# Fitting a minibinder to 2'-5' RNA ligase

This site on 2'-5' RNA ligase poses a mixed chemical problem. Its loops place hydrophobic side chains beside arginines, histidines and exposed backbone, so a binder must cover greasy surface while accommodating polar groups that would otherwise bond to water.

Target sequence: MRLPPRSGNQLRIGVAITVPEPYGTLLQAARARFGDPWAEYIPPHITLLGPTVIEHDDILAVDEHLEAVAQRHAPFVVSLRGTATFRPVSPVVFVQVADGVAGCEGLEGSVRSGVLAQELRFRYHPHVTVAHEVPDDQLDAAFAGMADFDASFVVDSFHSYAHGDDCVWRPARDFSLTGPLADAGVRTST

Starting binder, 65 residues with four helices: MFSIEELFEQLLDLVEGEEEIREEARRLMRRFREGEITWAEMREAKRERLGERFDEFSDDIDQSF

Computed backbone of the complex, before any changes:
Amino acid sequence: MRLPPRSGNQLRIGVAITVPEPYGTLLQAARARFGDPWAEYIPPHITLLGPTVIEHDDILAVDEHLEAVAQRHAPFVVSLRGTATFRPVSPVVFVQVADGVAGCEGLEGSVRSGVLAQELRFRYHPHVTVAHEVPDDQLDAAFAGMADFDASFVVDSFHSYAHGDDCVWRPARDFSLTGPLADAGVRTST
Amino acid sequence: MFSIEELFEQLLDLVEGEEEIREEARRLMRRFREGEITWAEMREAKRERLGERFDEFSDDIDQSF
């Protein structure tokens, strides 16, 4: 795991869709089972913004930005189904986002703007990691062992996360999706 | 619509300069996909032949905490 360096009063944050229960517990247990050293430090998630260093004084502006993003996006369904791997590019096995990719892409693009604008080297691929920094045989075990994983849930919020001095990523704030539905420009009353 | 081939080409686009290195990387990828070499052999060949630049960029692909 590579983290951007920080000095004493800076914070490392991330932004992600938290995988809800019961799937969160199942995916965390799977990550631990395959020997991933970060299973107890990184909750199951779909990343919207990777580790980013901010000044402590910028927390309010970041929270305002994320709240505004949430107000522009409607809830959507995500399906997690089957495994894939970034090998041979990177030694990662993950559960695929089978449905809801467009929703994840929309959120990611909005989050990675304004005060959080930054460049990506690779096109965004939403996913849930289940094995990283483990031997090849454990990557194979994760690929095969989670191949039949299947979950579906509504994404109606996302979280900012803070990286603690103990290396644990913890949810800091919840941002509810309250945006208008994409196919409806006018609310109907009854 | 995940494609490891697209991801690999994005990695190669980040390696500016030597087309010879890119061609060797594509050959290794083809051999891996066709089962001619294992992941362990691909990892060793990538480190030896393609250098640290590929390792540095490939860390970014995880897009994860």

All structures and binding outcomes here are computed, with no measurements behind them. Every edit is to the binder, and each mutant is made from and compared with the running best.

## The binder's two ends

Problem: What do F2A, in the opening loop, and Q10V, in helix 1, do together?

Solution: Predicted affinity is lower. F2 lies against target A84, F86, F94 and H125, while Q10 touches target F122 and hydrogen-bonds to the backbone of target R123. Alanine lacks the ring and valine cannot make that bond, but the mutant has no reliable placement to show which loss matters.

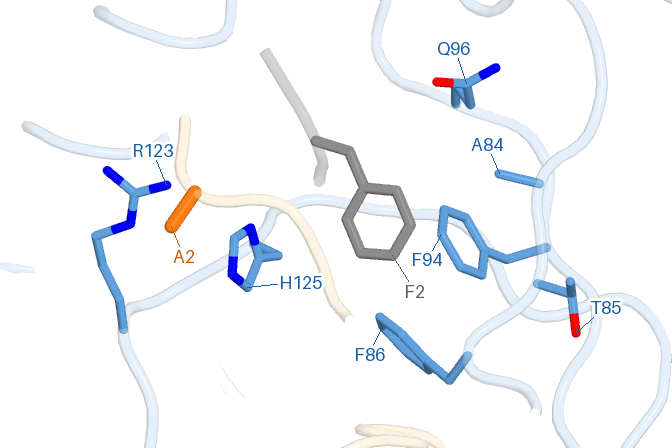
F2A is overlaid on the earlier pose near target F86, F94 and H125, with the old side chain gray, the new orange and the target's residues blue. Throughout, dashed lines are the polar contacts of just the one model drawn; some don't hold up in repeat predictions, and the text doesn't count them.

Problem: How do F2V and Q10E fare alongside I61V in helix 4 and S64N in the tail?

Solution: The set is computed to be unfavorable, so the start remains the running best. Besides altering positions 2 and 10, it shortens I61, which contacts target F86, V89 and F122, and replaces the serine bonded to target H45. The new binding geometry is uncertain, and no single edit can be blamed.

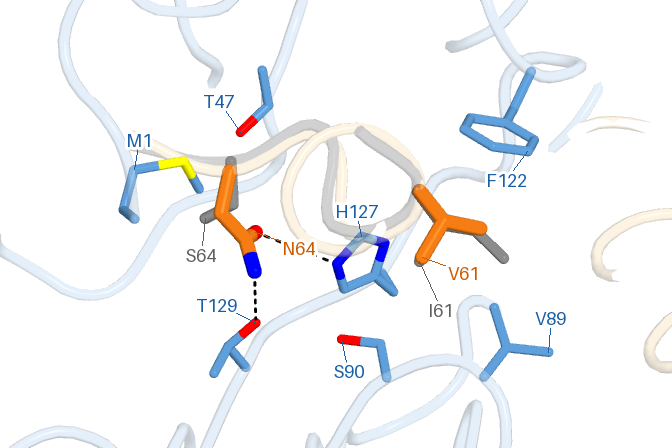
S64N and I61V are shown with target T47, V89, F122 and H127.

## Around the target's P88 loop

Problem: What follows from W39S in helix 3?

Solution: The modelled interface improves, and W39S is kept. Tryptophan spans target R87, P88, P91 and D136, whereas serine retains only the arginine contact. Binder A40 gains a backbone hydrogen bond to target D136, suggesting that less bulk lets the helix settle more comfortably.

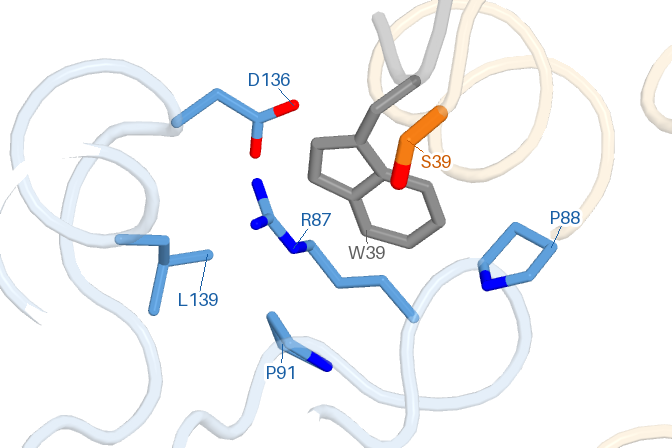
W39S is shown beside target R87, P88, P91 and D136.

Problem: What happens with F32Y in helix 2 and A40K in helix 3?

Solution: Predicted affinity is higher, and both edits carry forward. Y32 keeps a ring against target P88, while K40 only grazes target D136, losing the backbone bond. Farther away, binder D62 gains hydrogen bonds to target S90 and H132. The local contacts do not explain the gain.

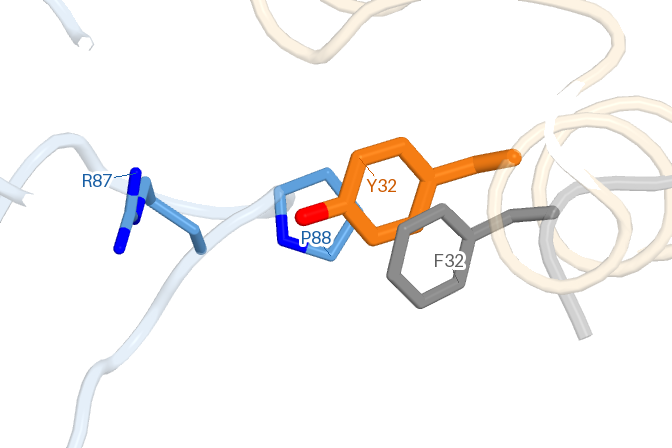
F32Y is shown beside target R87 and P88.

Problem: How does position 39 respond to S39K?

Solution: The modelled interaction gets weaker. Serine now only brushes the target, whereas lysine forms a salt bridge with target D140 but also brings its positive charge against target R87. Repulsion and renewed bulk plausibly outweigh the bridge, and S39 stays.

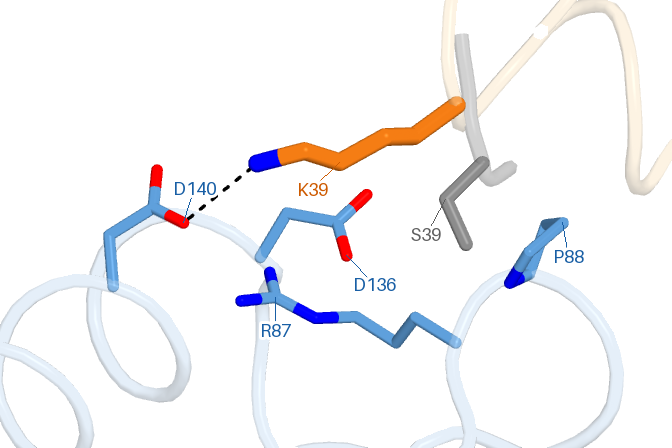
S39K is shown with target R87, D136 and D140.

## Along the target's F86 and F122

Problem: What does L11R do in helix 1?

Solution: The modelled interface deteriorates. Arginine preserves leucine's contact with target F122 and adds a hydrogen bond to the backbone of target V89. However, binder E6 loses its salt bridge to target R123, and binder Q10 its bond to that residue's backbone. The longer, charged side chain may unsettle the helix's fit.

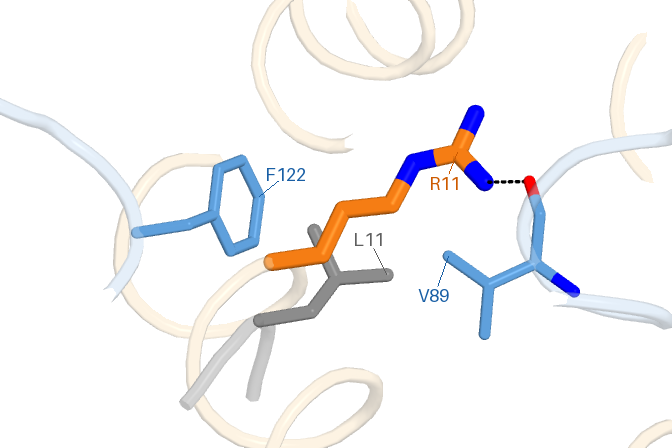
L11R is shown with target V89 and F122.

Problem: What comes of pairing I4L in helix 1 with I61S?

Solution: Predicted affinity is far lower. Both isoleucines touch target F86 and V89, with I4 also reaching target R87 and I61 target F122. Leucine changes the branching and serine removes hydrophobic surface, which may spoil this shared patch, though the mutant cannot be placed with confidence.

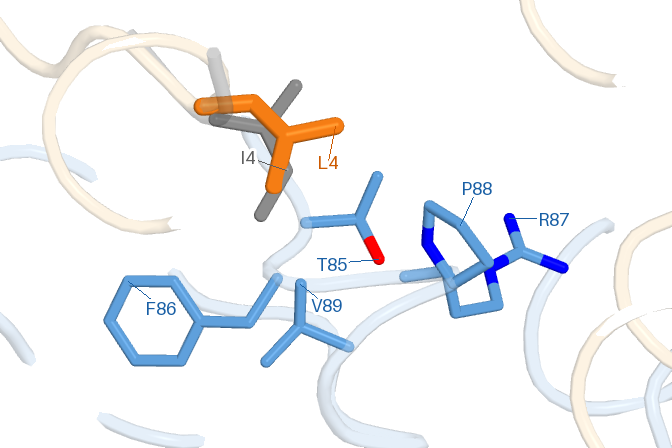
I4L is shown beside target F86, R87 and V89.

Problem: How does Q10V fare with D62M in helix 4?

Solution: This pair is computed to be unfavorable. Methionine lies against target F86, V92, F94, H125 and H127, but gives up aspartate's hydrogen bonds to target S90 and H132. V10 still touches target F122 but cannot bond to the backbone of target R123. The added packing apparently fails to offset the losses, though the edits' effects cannot be separated.

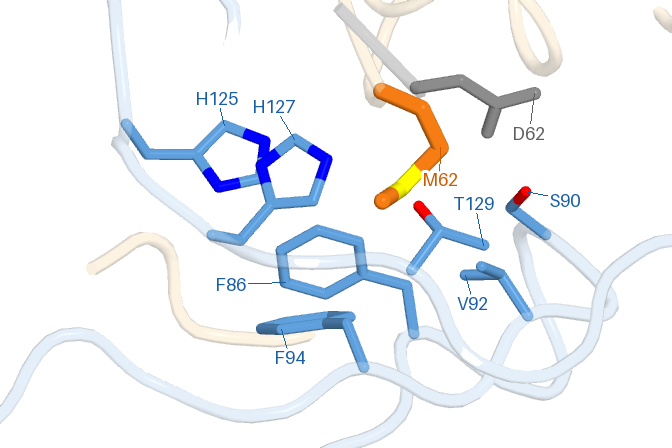
D62M is shown among target F86, S90, V92, F94 and H127.

## The binder's tail and opening residues

Problem: What results from I4W together with F65M at the tail's tip?

Solution: The modelled interaction gets much weaker. F65 occupies a pocket lined by target G14, V15, A16, I42, H45, Y161 and W169. Methionine may fill it less well, or tryptophan at position 4 may crowd the target's F86 loop. With no dependable pose, both remain guesses.

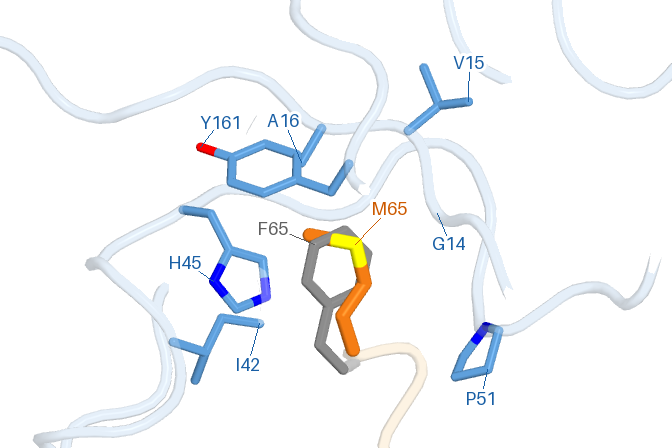
F65M is shown with target G14, A16, I42, H45 and Y161.

Problem: What do two leucine edits, F2L and Q63L, produce?

Solution: The modelled interface deteriorates sharply. Q63 hydrogen-bonds to the backbone of target F122, R123 and H125, which a leucine side chain cannot do, and F2L removes the ring beside target F86 and F94. Either could matter, but the mutant's placement is too uncertain to tell.

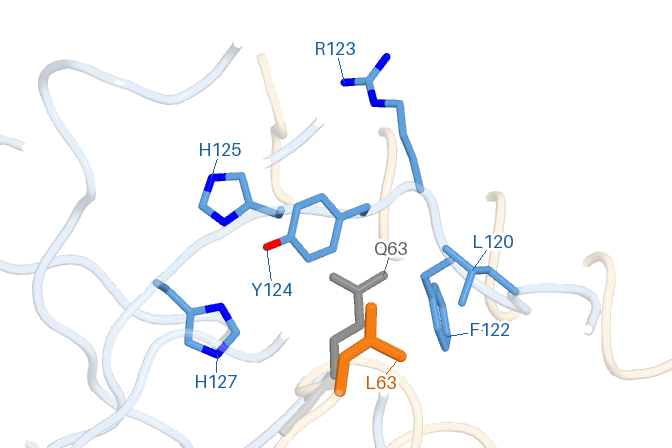
Q63L is shown beside target F122, R123, Y124 and H125.

## Helix 4 and the target's R121

Problem: What is the combined effect of M1S at the binder's start, M42F in helix 3, and F57Y and D60E in helix 4?

Solution: Predicted affinity is far higher, and all four enter the running best. Y57 still rests against target R121 and adds a hydrogen bond to it, while E60 preserves the salt bridge to that arginine. F42 takes over methionine's contact with target P88, and S1 just grazes target H125. A better fit around the arginine or the proline is plausible, but no edit earns the credit alone.

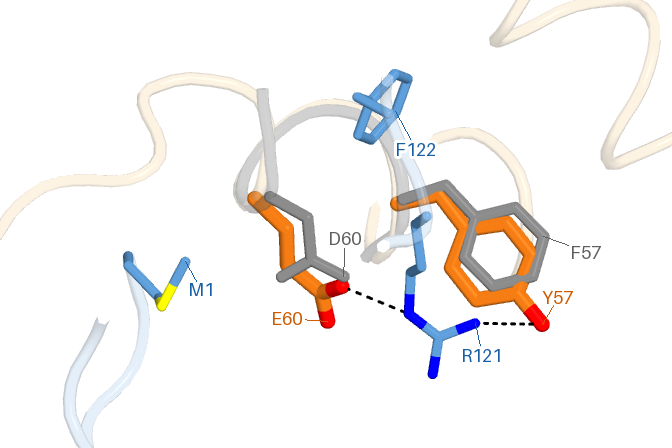
D60E and F57Y are shown with target R121 and F122.

Problem: What happens when E60M removes a negative charge?

Solution: Predicted affinity is essentially unchanged, and E60 stays. Methionine trades the salt bridge with target R121 for packing against target R121 and F122. Arginine has a hydrocarbon stem as well as a charged tip, which may let either kind of partner serve.

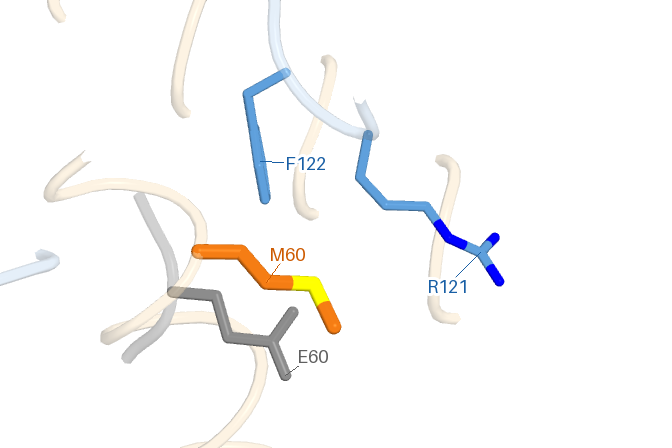
E60M is shown beside target R121 and F122.

## The tail pocket and helix 4

Problem: How does the tail respond to F65E?

Solution: The modelled interaction holds about level, and F65 is retained. Glutamate leaves the ring's pocket and lies against target V92, H127, T129 and H132, hydrogen-bonding to target H127 and T129. This more polar berth may compensate for the vacated pocket.

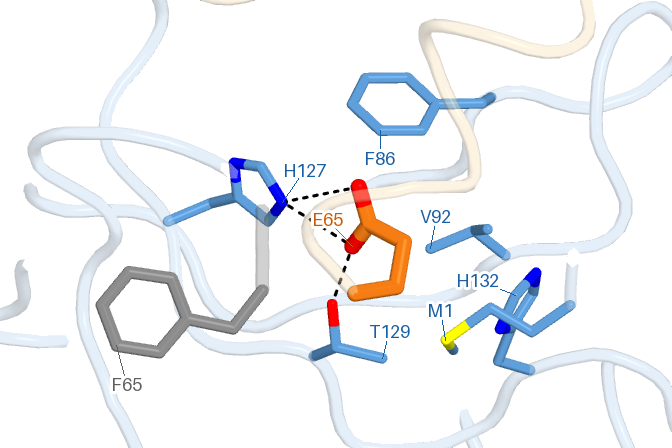
F65E is shown near target V92, H127, T129 and H132, with the old binder laid onto the new pose.

Problem: What do F2V, I61V, D62S and F65Q do as a group?

Solution: Together they are computed to be unfavorable. V2 touches target R123 and H125 but no longer reaches target F86 or F94, and Q65 abandons the pocket for target M1 and P51. V61 loses target V89, while S62 keeps the backbone bond to target H127. Losing both aromatic rings is a possible cause.

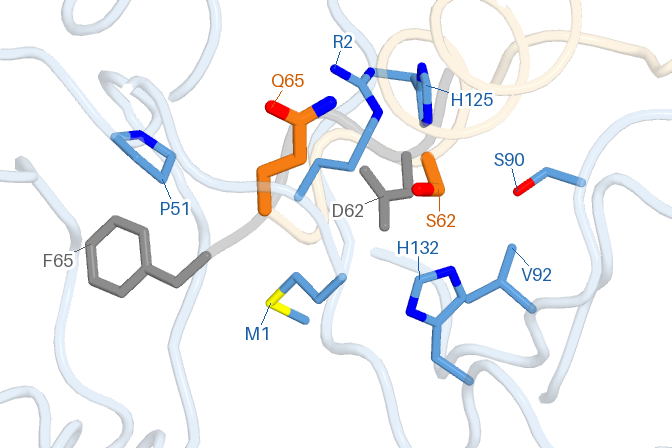
F65Q and D62S are shown with target M1, P51 and V92.

Problem: How do two tyrosines, I61Y and F65Y, fare?

Solution: The modelled interaction gets weaker. Y61 keeps target F86 and F122 but loses target V89 and S90. Y65 exchanges target A16 and Y161 for target T47, G50 and P51, and binder S64 loses its hydrogen bond to target H45. One or both tyrosines may be too large or polar for the original fit.

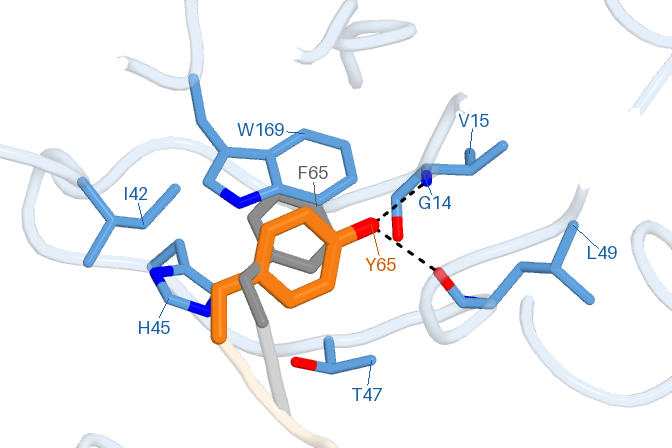
F65Y is shown among target G14, I42, H45, T47 and W169.

Problem: What follows from F8M in helix 1 with Y57E?

Solution: Predicted affinity is lower. F8 only skims target V89, and M8 makes no consistent contact. E57 stays against target R121, replacing tyrosine's hydrogen bond with a salt bridge. The contacts do not clearly explain the decline, though a ring may better suit an arginine already paired with binder E60.

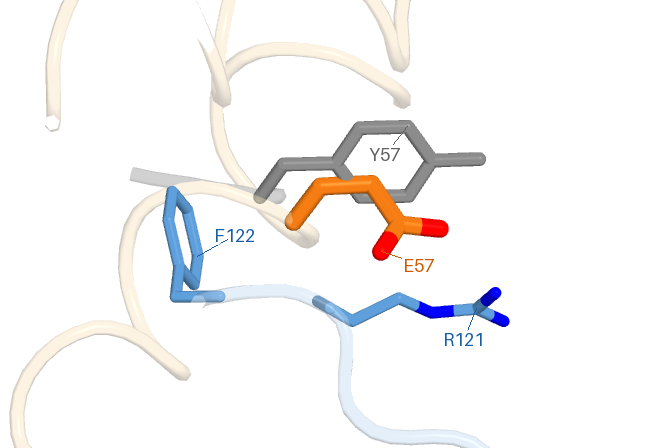
Y57E is shown beside target R121 and F122.

Problem: What do I61V and D62S do without other edits?

Solution: The modelled interface improves, and both are kept. V61 retains target F86, S90 and F122 but releases target V89, which binder L7 and L11 now touch. S62 preserves the contact with target F86 and the backbone bond to target H127. Smaller side chains may let helix 1 settle closer, although binder Q63 loses hydrogen bonds. Since this pair also appears in the unfavorable mutant with F2V and F65Q, one or both of those edits account for that loss.

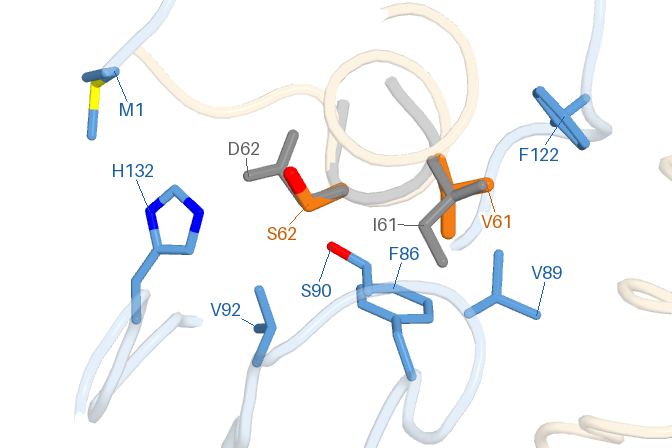
I61V and D62S are shown with target F86, V89, S90 and F122.

## What this target wants

The overall best carries M1S, F32Y, W39S, A40K, M42F, F57Y, D60E, I61V and D62S. Its interface is confidently modelled, and its predicted affinity is far higher than the start's.

Final sequence: SFSIEELFEQLLDLVEGEEEIREEARRLMRRYREGEITSKEFREAKRERLGERFDEYSDEVSQSF

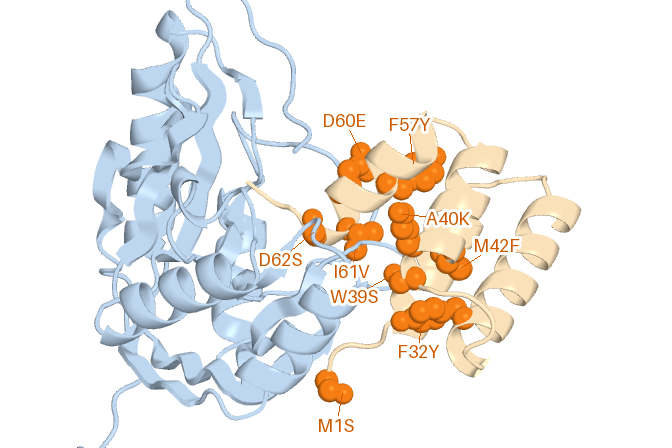
The whole final complex shows the target in pale blue and the binder in pale orange, with side chains that differ from the start as orange spheres.

The predictions favor hydrophobic cover over target F86, V89 and F122, supplied by binder F2, I4, L7, L11 and a compact V61, with a small serine at position 62. Around target P88, they favor rings at binder positions 32 and 42 and a small residue at 39. Target R121 is well served by binder Y57 and E60, although methionine does about as well at 60. In the tail, the favored design keeps a polar Q63 and a pocket-filling F65, with glutamate at 65 a comparable alternative that sits elsewhere.

The predictions argue most directly against tryptophan or lysine at binder position 39 and arginine at 11. They also disfavor mutants that remove the ring at 2 or 57, replace I4, Q10 or Q63, or put serine or tyrosine at 61. These latter warnings, like most of the preferences above, rest on edits made in combination.